Side-chain changes in a minibinder directed at a bacterial M15 metallopeptidase

The target is a bacterial metallopeptidase of the M15 family, possibly a single domain of the full protein.

Target sequence: MGFFIACQNVSRPGEATNKTMPSFGKKSQARLDTCHRDLQRLMQAVVEKYDISIICGYRSQEEQERAFLEGRSKARFGESKHNRWPSKAVDVVPWPFAVADWQDPTYFSHMAGYIKAVADQMGIQIRWGGDWNMDRRTNNETFLDMPHFELMD

Its site combines a hydrophobic surface, including I55, V93, W95, F97, V99 and W102, with the basic residues K27, R31, R72 and K74. The starting minibinder, which is the first baseline, meets this site with two helices.

Starting binder sequence: SPKKEAQKAKLRRQFQAKMQSLAKEYEKKMAENEGGDEVKADQILVKVFDQPKKAQNAFDKAMAAV

Computed backbone of the complex, before any changes:
């Protein structure tokens, strides 16, 4: 069994000089670990070729209610797939990510196209928050849901 | 109506100004964390994600009330 010797040095941002594949940092991994196994399998496969960060997995009742009261979520506890344990939803951003990118639907759409293709190859049924009706258009969708992916029941 | 369209335009300008301000603050914080640890970079990222979302929700609510 070969050792994973890929990285003796931390790669500089935006460079793969030692052919090191992207991987999740500790916080992204911890959030992904709260998600359904299918979402874990999916995003682990995605990150090997497409650098992303996981910003939300499971949200507890306290976290969801705080987000609602502070205006960061329109959902109450129990109304979101993030509230299931394990979480049936995951919020993902492409890396690198800046505040200006929040309003760039093409950056999110590029990431989402890759994620959906990997999910299809793995037999995992998902819905993306930039295309709720699955018509492959983002025009009249809310950009605040652009990071959101969820398992289809 | 012309008055409602003027109010919507004002809200759009205020929203874009808020988003520009958030972008500058994020860039400043990330530059200050250059070479910093991964935990601090993650905290900045999560804060970036939360604040634009809050601003968008407030803008949507204000626009609906016009």
């Amino acid at each position: 069994m070969g050792f994973f010797i890929a990285c003796q040095n931390v790669s500089r941002p935006g460079e793969a000089t030692n052919k090191t594949m992207p991987s999740f940092g500790k916080k992204s991994q911890a959030r992904l670990d709260t998600c359904h196994r299918d979402l874990q399998r999916l995003m682990q496969a995605v990150v090997e070729k497409y650098d992303i960060s996981i910003i939300c997995g499971y949200r507890s009742q306290e976290e969801q209610e705080r987000a609602f009261l502070e205006g960061r979520s329109k959902a109450r506890f129990g109304e979101s797939k993030h509230n299931r344990w394990p979480s049936k939803a995951v919020d993902v951003v492409p890396w690198p990510f800046a505040v200006a990118d929040w309003q760039d639907p093409t950056y999110f759409s590029h990431m989402a196209g890759y994620i959906k293709a990997v999910a299809d190859q793995m037999g995992i049924q998902i819905r993306w928050g930039g295309d709720w009706n699955m018509d492959r258009r983002t025009n009249n969708e809310t950009f605040l849901d652009m990071p959101h992916f969820e398992l289809m029941d | 109506s012309p008055k409602k369209e003027a109010q919507k335009a004002k809200l759009r300008r205020q929203f874009q100004a808020k988003m520009q301000s958030l972008a500058k603050e994020y860039e400043k914080k990330m530059a200050e964390n250059e070479g910093g640890d991964e935990v601090k970079a993650d905290q900045i990222l999560v804060k970036v994600f939360d604040q634009p979302k809050k601003a968008q929700n407030a803008f949507d609510k204000a626009m609906a009330a016009v």

All structures and binding effects described here are computed, and however plausible, none has been measured.

1. V39D/V48A changes two valines in binder helix 2: V39 grazes target K27, and V48 rests against target F97 and V99. If the binder takes on both, its engagement with the target will likely be greatly enhanced, and this mutant becomes the baseline. The new side chains make only slight contact with the same partners, so the contacts do not explain the gain. An acid near K27 and alanine's preference for helices could each contribute.

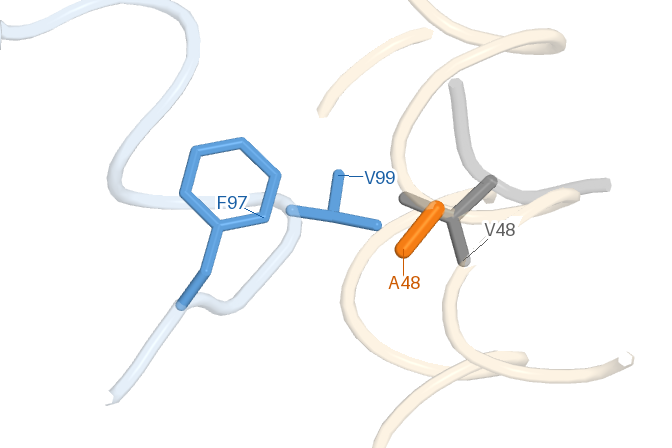
V48A beside target F97 and V99, with the old side chain gray, the new one orange and target residues blue. These views use one predicted model apiece and draw its polar contacts as dashes; some don't hold up in repeat predictions, and the text doesn't count them.

2. A41T replaces a helix 2 alanine that has no persistent target contact. The computed verdict is improved binding, and the change is carried forward. Threonine just reaches target W95, while binder K53, Q56 and N57 lose contact with target L144. The larger side chain may help cover the edge of the hydrophobic surface, although the contact is slight.

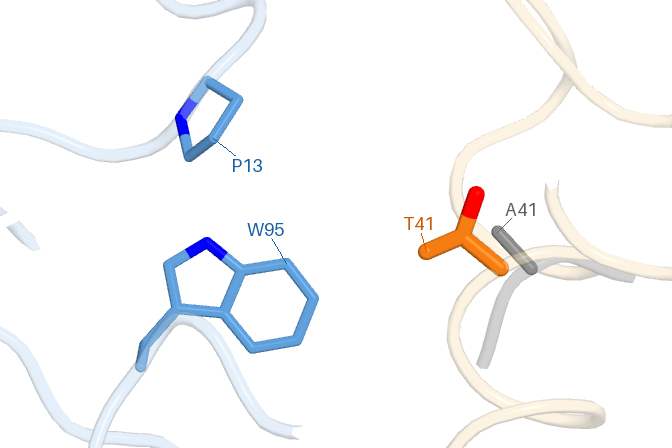
A41T with target P13 and W95.

3. E38W/L45Y alters helix 2 at E38, which hydrogen-bonds to the backbone of target K26, and L45, which lies against target I55, W95 and F97. Should these changes be made, recognition of the target is predicted to deteriorate sharply, so the baseline stands. No reliable pose emerges. Two bulky aromatics may be more than the interface can accommodate, but their effects cannot be separated here.

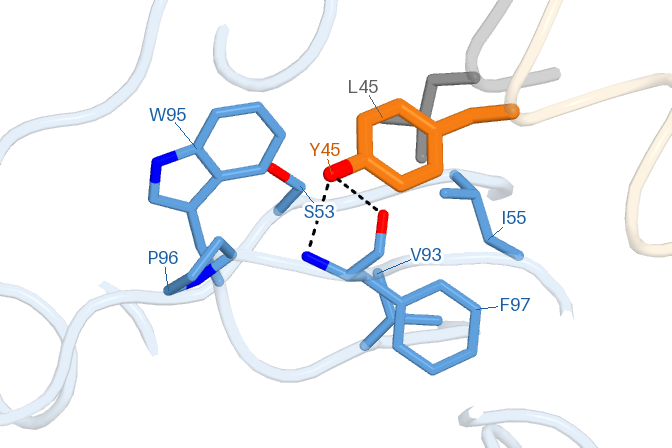
L45Y among target S53, I55, V93, W95 and F97.

4. Y26V/N57P replaces two residues that hydrogen-bond to the target backbone. Y26, in helix 1, bonds to F97 and contacts A98 and V99; N57, in helix 2, bonds to G71 and contacts K74 and F143. With this pair, engagement will likely be severely impaired, and the mutant is set aside. Its placement is uncertain. Valine lacks tyrosine's reach and hydroxyl, and proline can disrupt a helix, so either could be responsible.

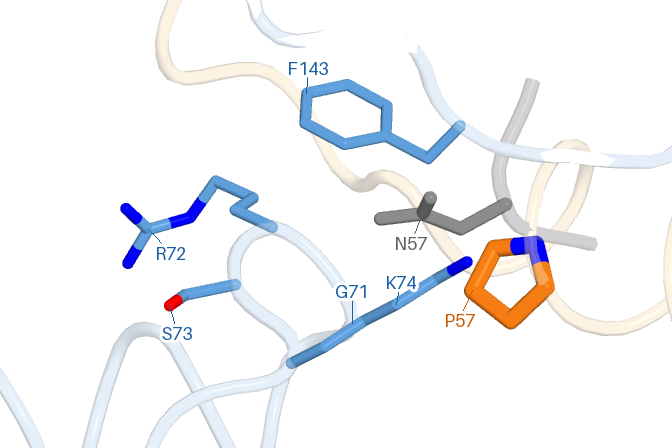
N57P, laid onto the earlier design's pose, near target G71, R72, S73, K74 and F143.

5. D42E/Q56M acts on helix 2, where D42 contacts target K27 and forms a salt bridge with R31, and Q56 touches target F143. The predicted verdict is greatly reduced binding, and neither change is kept. The complex cannot be modelled with confidence. The longer acid may fit poorly, or the loss of glutamine's polar amide may matter.

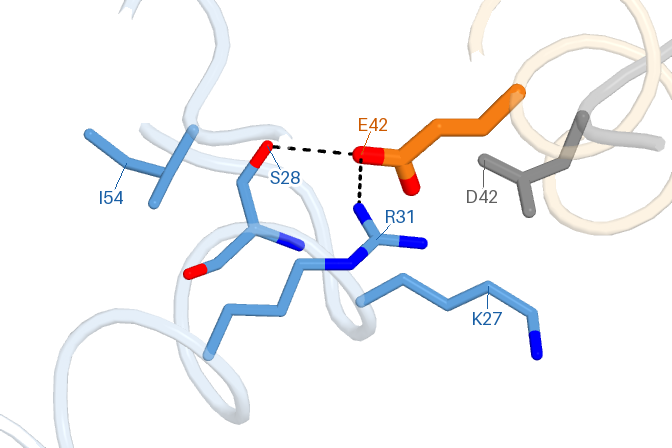
D42E near target K27, S28, R31 and I54.

6. L45K puts a charge in place of the helix 2 leucine that contacts target I55, W95 and F97. Should it be made, recognition is expected to deteriorate greatly, so leucine stays. Lysine hydrogen-bonds to target S53 and still touches W95, but loses I55 and F97. A polar bond apparently cannot repay the lost packing and the cost of placing a charge in hydrophobic surroundings.

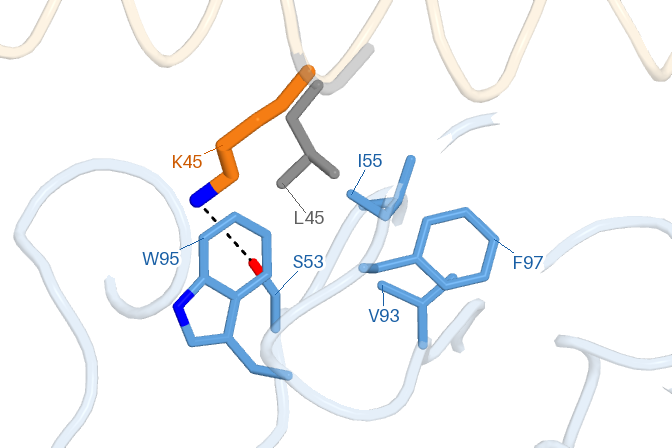
L45K among target S53, I55, V93, W95 and F97.

7. D50N/P52L changes helix 2 at D50, which forms a salt bridge with target R72, and P52, which sits against target V99 and W102. If the binder takes on both, engagement will likely be greatly enhanced, making this the new baseline. N50 still contacts R72, without the salt bridge, and L52 adds target F97 to proline's partners. Binder K53 gains a salt bridge with target D145, and binder Q56 a hydrogen bond with W102. Fuller hydrophobic packing and a more regular helix are plausible causes, though neither change is tested alone.

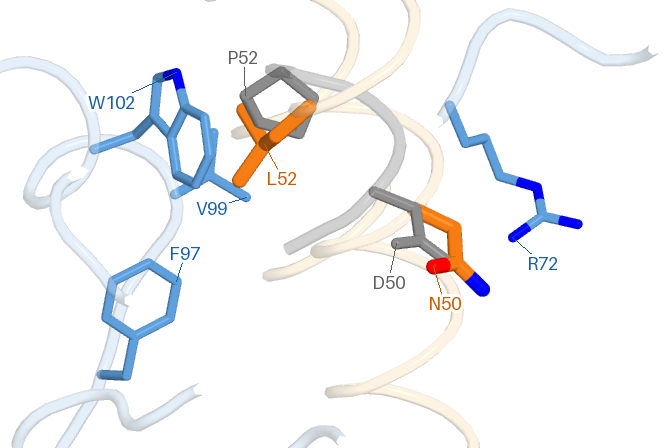
P52L and D50N with target R72, F97, V99 and W102.

8. D42E/K53S alters two charged residues of helix 2: D42 pairs with target R31 and touches K27, while K53 pairs with target D145 and touches R72 and W102. The modelled verdict is reduced binding, and the baseline is retained. E42 keeps the R31 bridge and hydrogen-bonds to target S53, but the binder's new serine contacts only R72. The pose shifts, and binder Y26 loses its bond to target F97. Both the longer acid and the missing lysine could contribute.

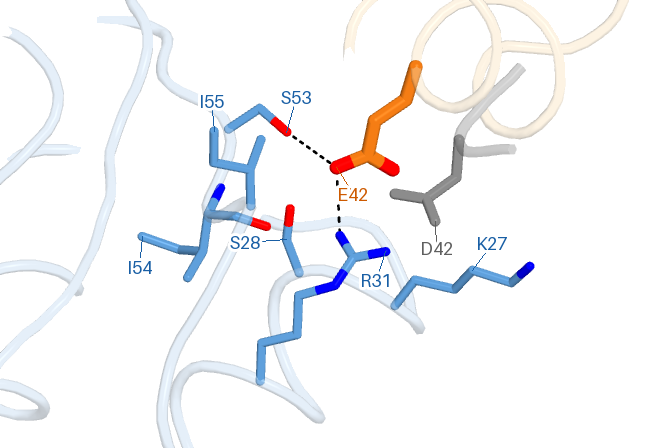
D42E with target K27, R31, S53 and I55.

9. D42S/D60Q neutralizes two helix 2 acids: D42, the partner of target R31, and D60, which grazes target K74. Should both be made, recognition is predicted to deteriorate sharply, and they are rejected. S42 hydrogen-bonds to R31 and Q60 to K74, but the R31 salt bridge disappears, and binder Y26 and L52 no longer pack against target F97. Neutral groups probably complement these basic residues less well than acids do.

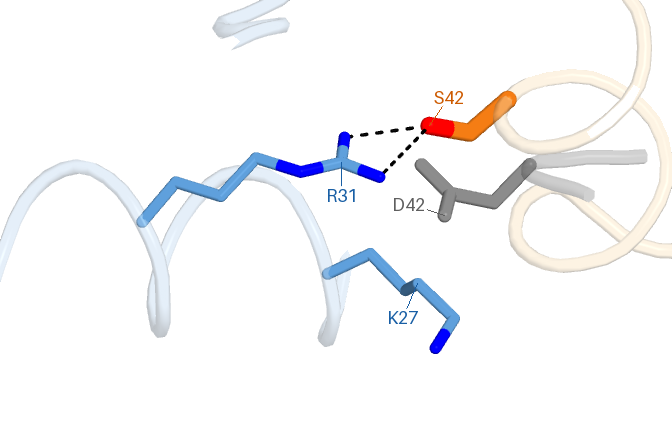
D42S beside target K27 and R31.

10. A23F/N33T changes helix 1, where A23 lies against target V99 and N33 has no lasting target contact. With these changes, engagement will likely be severely impaired, so the baseline holds. F23 reaches target V99, A100 and Q103, while T33 stays clear of the target. The pose moves, and binder Y26 loses its hold on target F97 and A98. The large ring may wedge the helix away, although an effect of T33 cannot be excluded.

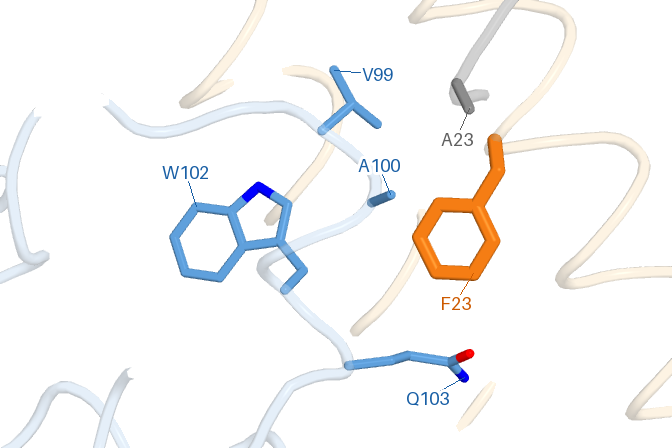
A23F with target V99, A100, W102 and Q103.

11. L45Y is made alone, at a helix 2 leucine that now contacts target I55, V93, W95 and F97. The computed verdict is greatly reduced binding, and leucine is kept. Tyrosine hydrogen-bonds to target S53 and retains I55 and W95, but gives up V93 and F97. As with lysine, a longer side chain with a polar tip seems to fit this hollow poorly. This change may therefore be enough to account for mutant 3.

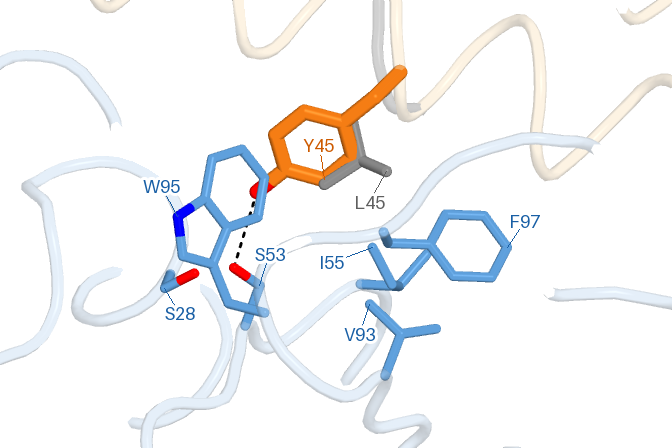
L45Y with target S53, I55, V93, W95 and F97.

12. L22Q/V46I alters L22 in helix 1, which skims target V99, and V46 in helix 2, which skims target R31. Should the pair be introduced, recognition is expected to deteriorate, and it is not adopted. Q22 remains marginal, I46 packs against target R31 and I55, and binder N57 loses a hydrogen bond to the backbone of target R72. These contacts do not reveal which change is costly.

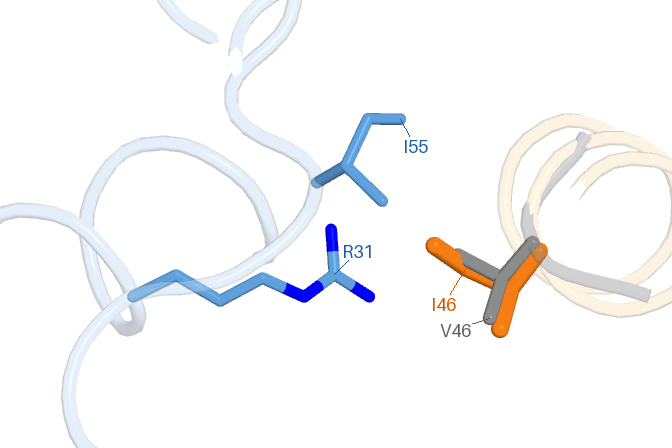
V46I beside target R31 and I55.

13. E27D/N57G shortens E27 in helix 1, which lightly touches target A98, and N57 in helix 2, which bonds to the backbone of target G71 and R72 and contacts K74. If the binder takes on both, engagement will likely be roughly preserved, and the baseline is unchanged. D27 has no regular contact, and G57 only brushes G71. The asparagine's bonds thus appear dispensable, which suggests that their loss alone does not explain mutant 4.

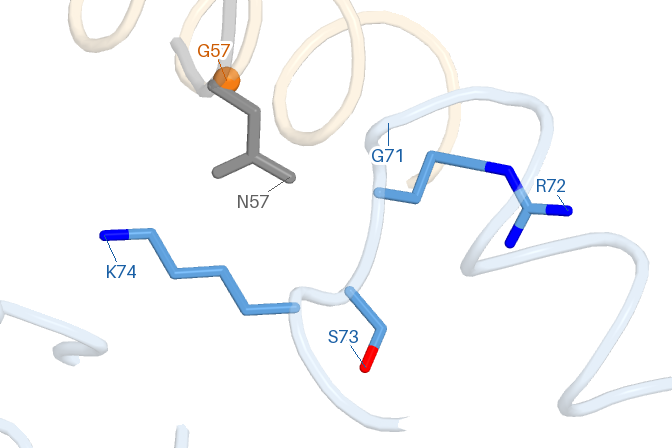
N57G near target G71, R72, S73 and K74.

14. Q16K/L52T replaces binder Q16, in slight contact with target Q103, and binder L52, which lies against target F97, V99 and W102. The predicted verdict is reduced binding, and the mutant is dropped. K16 makes no sustained contact, and T52 retains only W102. Lost hydrophobic coverage is a likely cause, though the pair leaves this open.

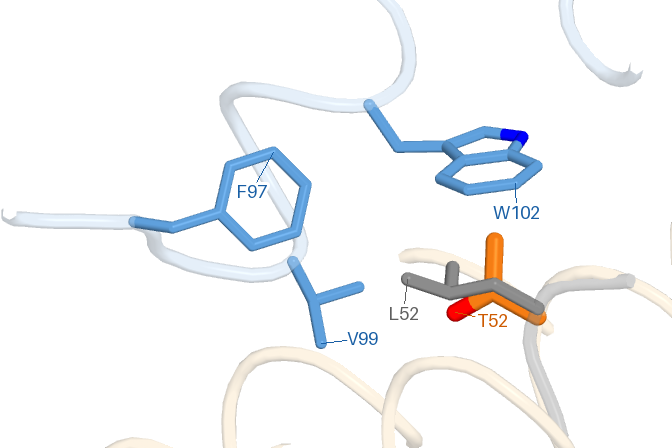
L52T with target F97, V99 and W102.

15. E27N/E38Q neutralizes binder E27, at the edge of target A98, and binder E38, which touches target G25 and bonds to the K26 backbone. Should both be made, recognition is predicted to continue essentially unaltered, and the baseline remains. Neither amide holds a steady contact, suggesting that these peripheral acids contribute little.

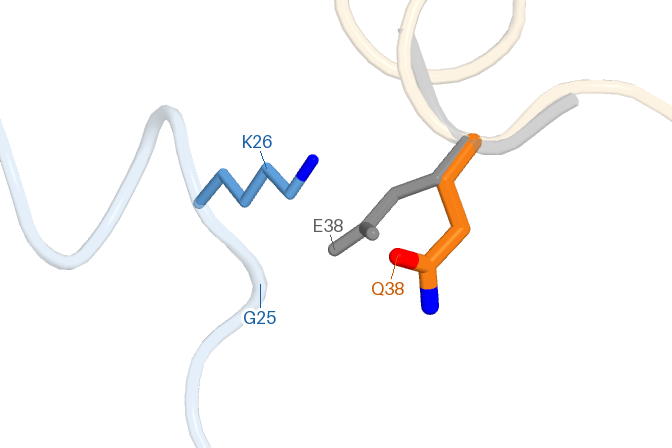
E38Q near target G25 and K26.

16. L52T alone replaces the helix 2 leucine that spans target F97, V99 and W102. If the binder takes it on, engagement will likely be impaired, so leucine is retained. Threonine again touches only W102. This isolates a cost at position 52, probably because a shorter, more polar side chain covers the surface less fully.

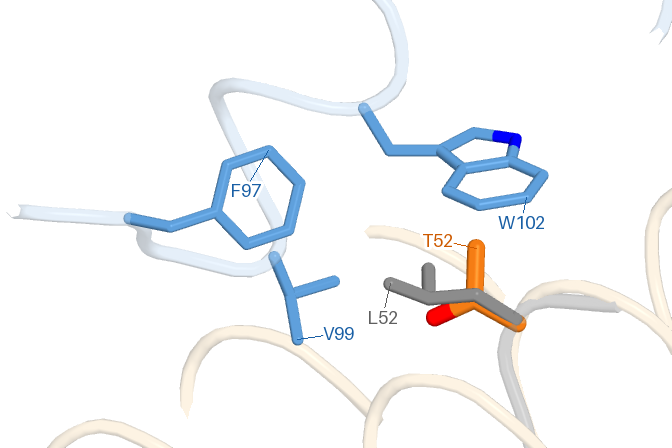
L52T alone, beside target F97, V99 and W102.

The best design is mutant 7, carrying V39D/A41T/V48A/D50N/P52L. It has a confidently modelled interface and is predicted to bind far better than the starting binder.

Final binder sequence: SPKKEAQKAKLRRQFQAKMQSLAKEYEKKMAENEGGDEDKTDQILVKAFNQLKKAQNAFDKAMAAV

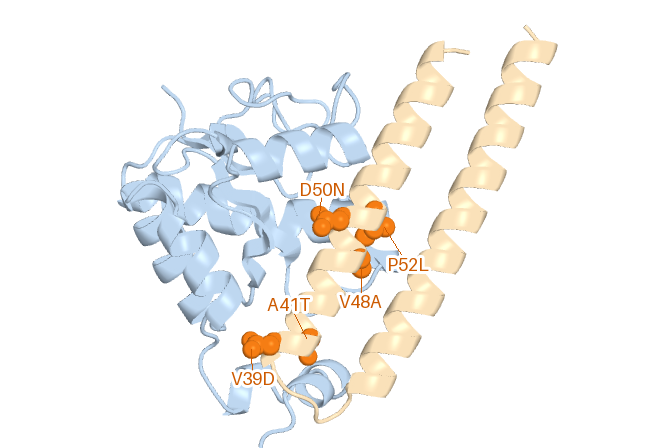
The final complex, with the target pale blue, the binder pale orange and side chains that differ from the start as orange spheres.

For this target, the predictions favor a closely fitted hydrophobic centre on binder helix 2. The clearest preferences are for leucine at 45, against target I55, V93, W95 and F97, and leucine at 52, against F97, V99 and W102. Binder F49, never varied, packs alongside them. Threonine at 41 is favored over alanine, while D39, A48 and N50 are supported only as members of pairs.

Paired changes also suggest keeping a short acid at binder 42 for target R31, lysine at 53 for target D145, tyrosine at 26 for the F97 backbone, and a small residue at 23 against V99. Binder positions 27, 38 and 57 appear more tolerant, although the mutants containing W38 or P57 fare poorly. Above all, the predictions argue against lysine or tyrosine at 45, threonine at 52, and trading central hydrophobic packing for an extra hydrogen bond.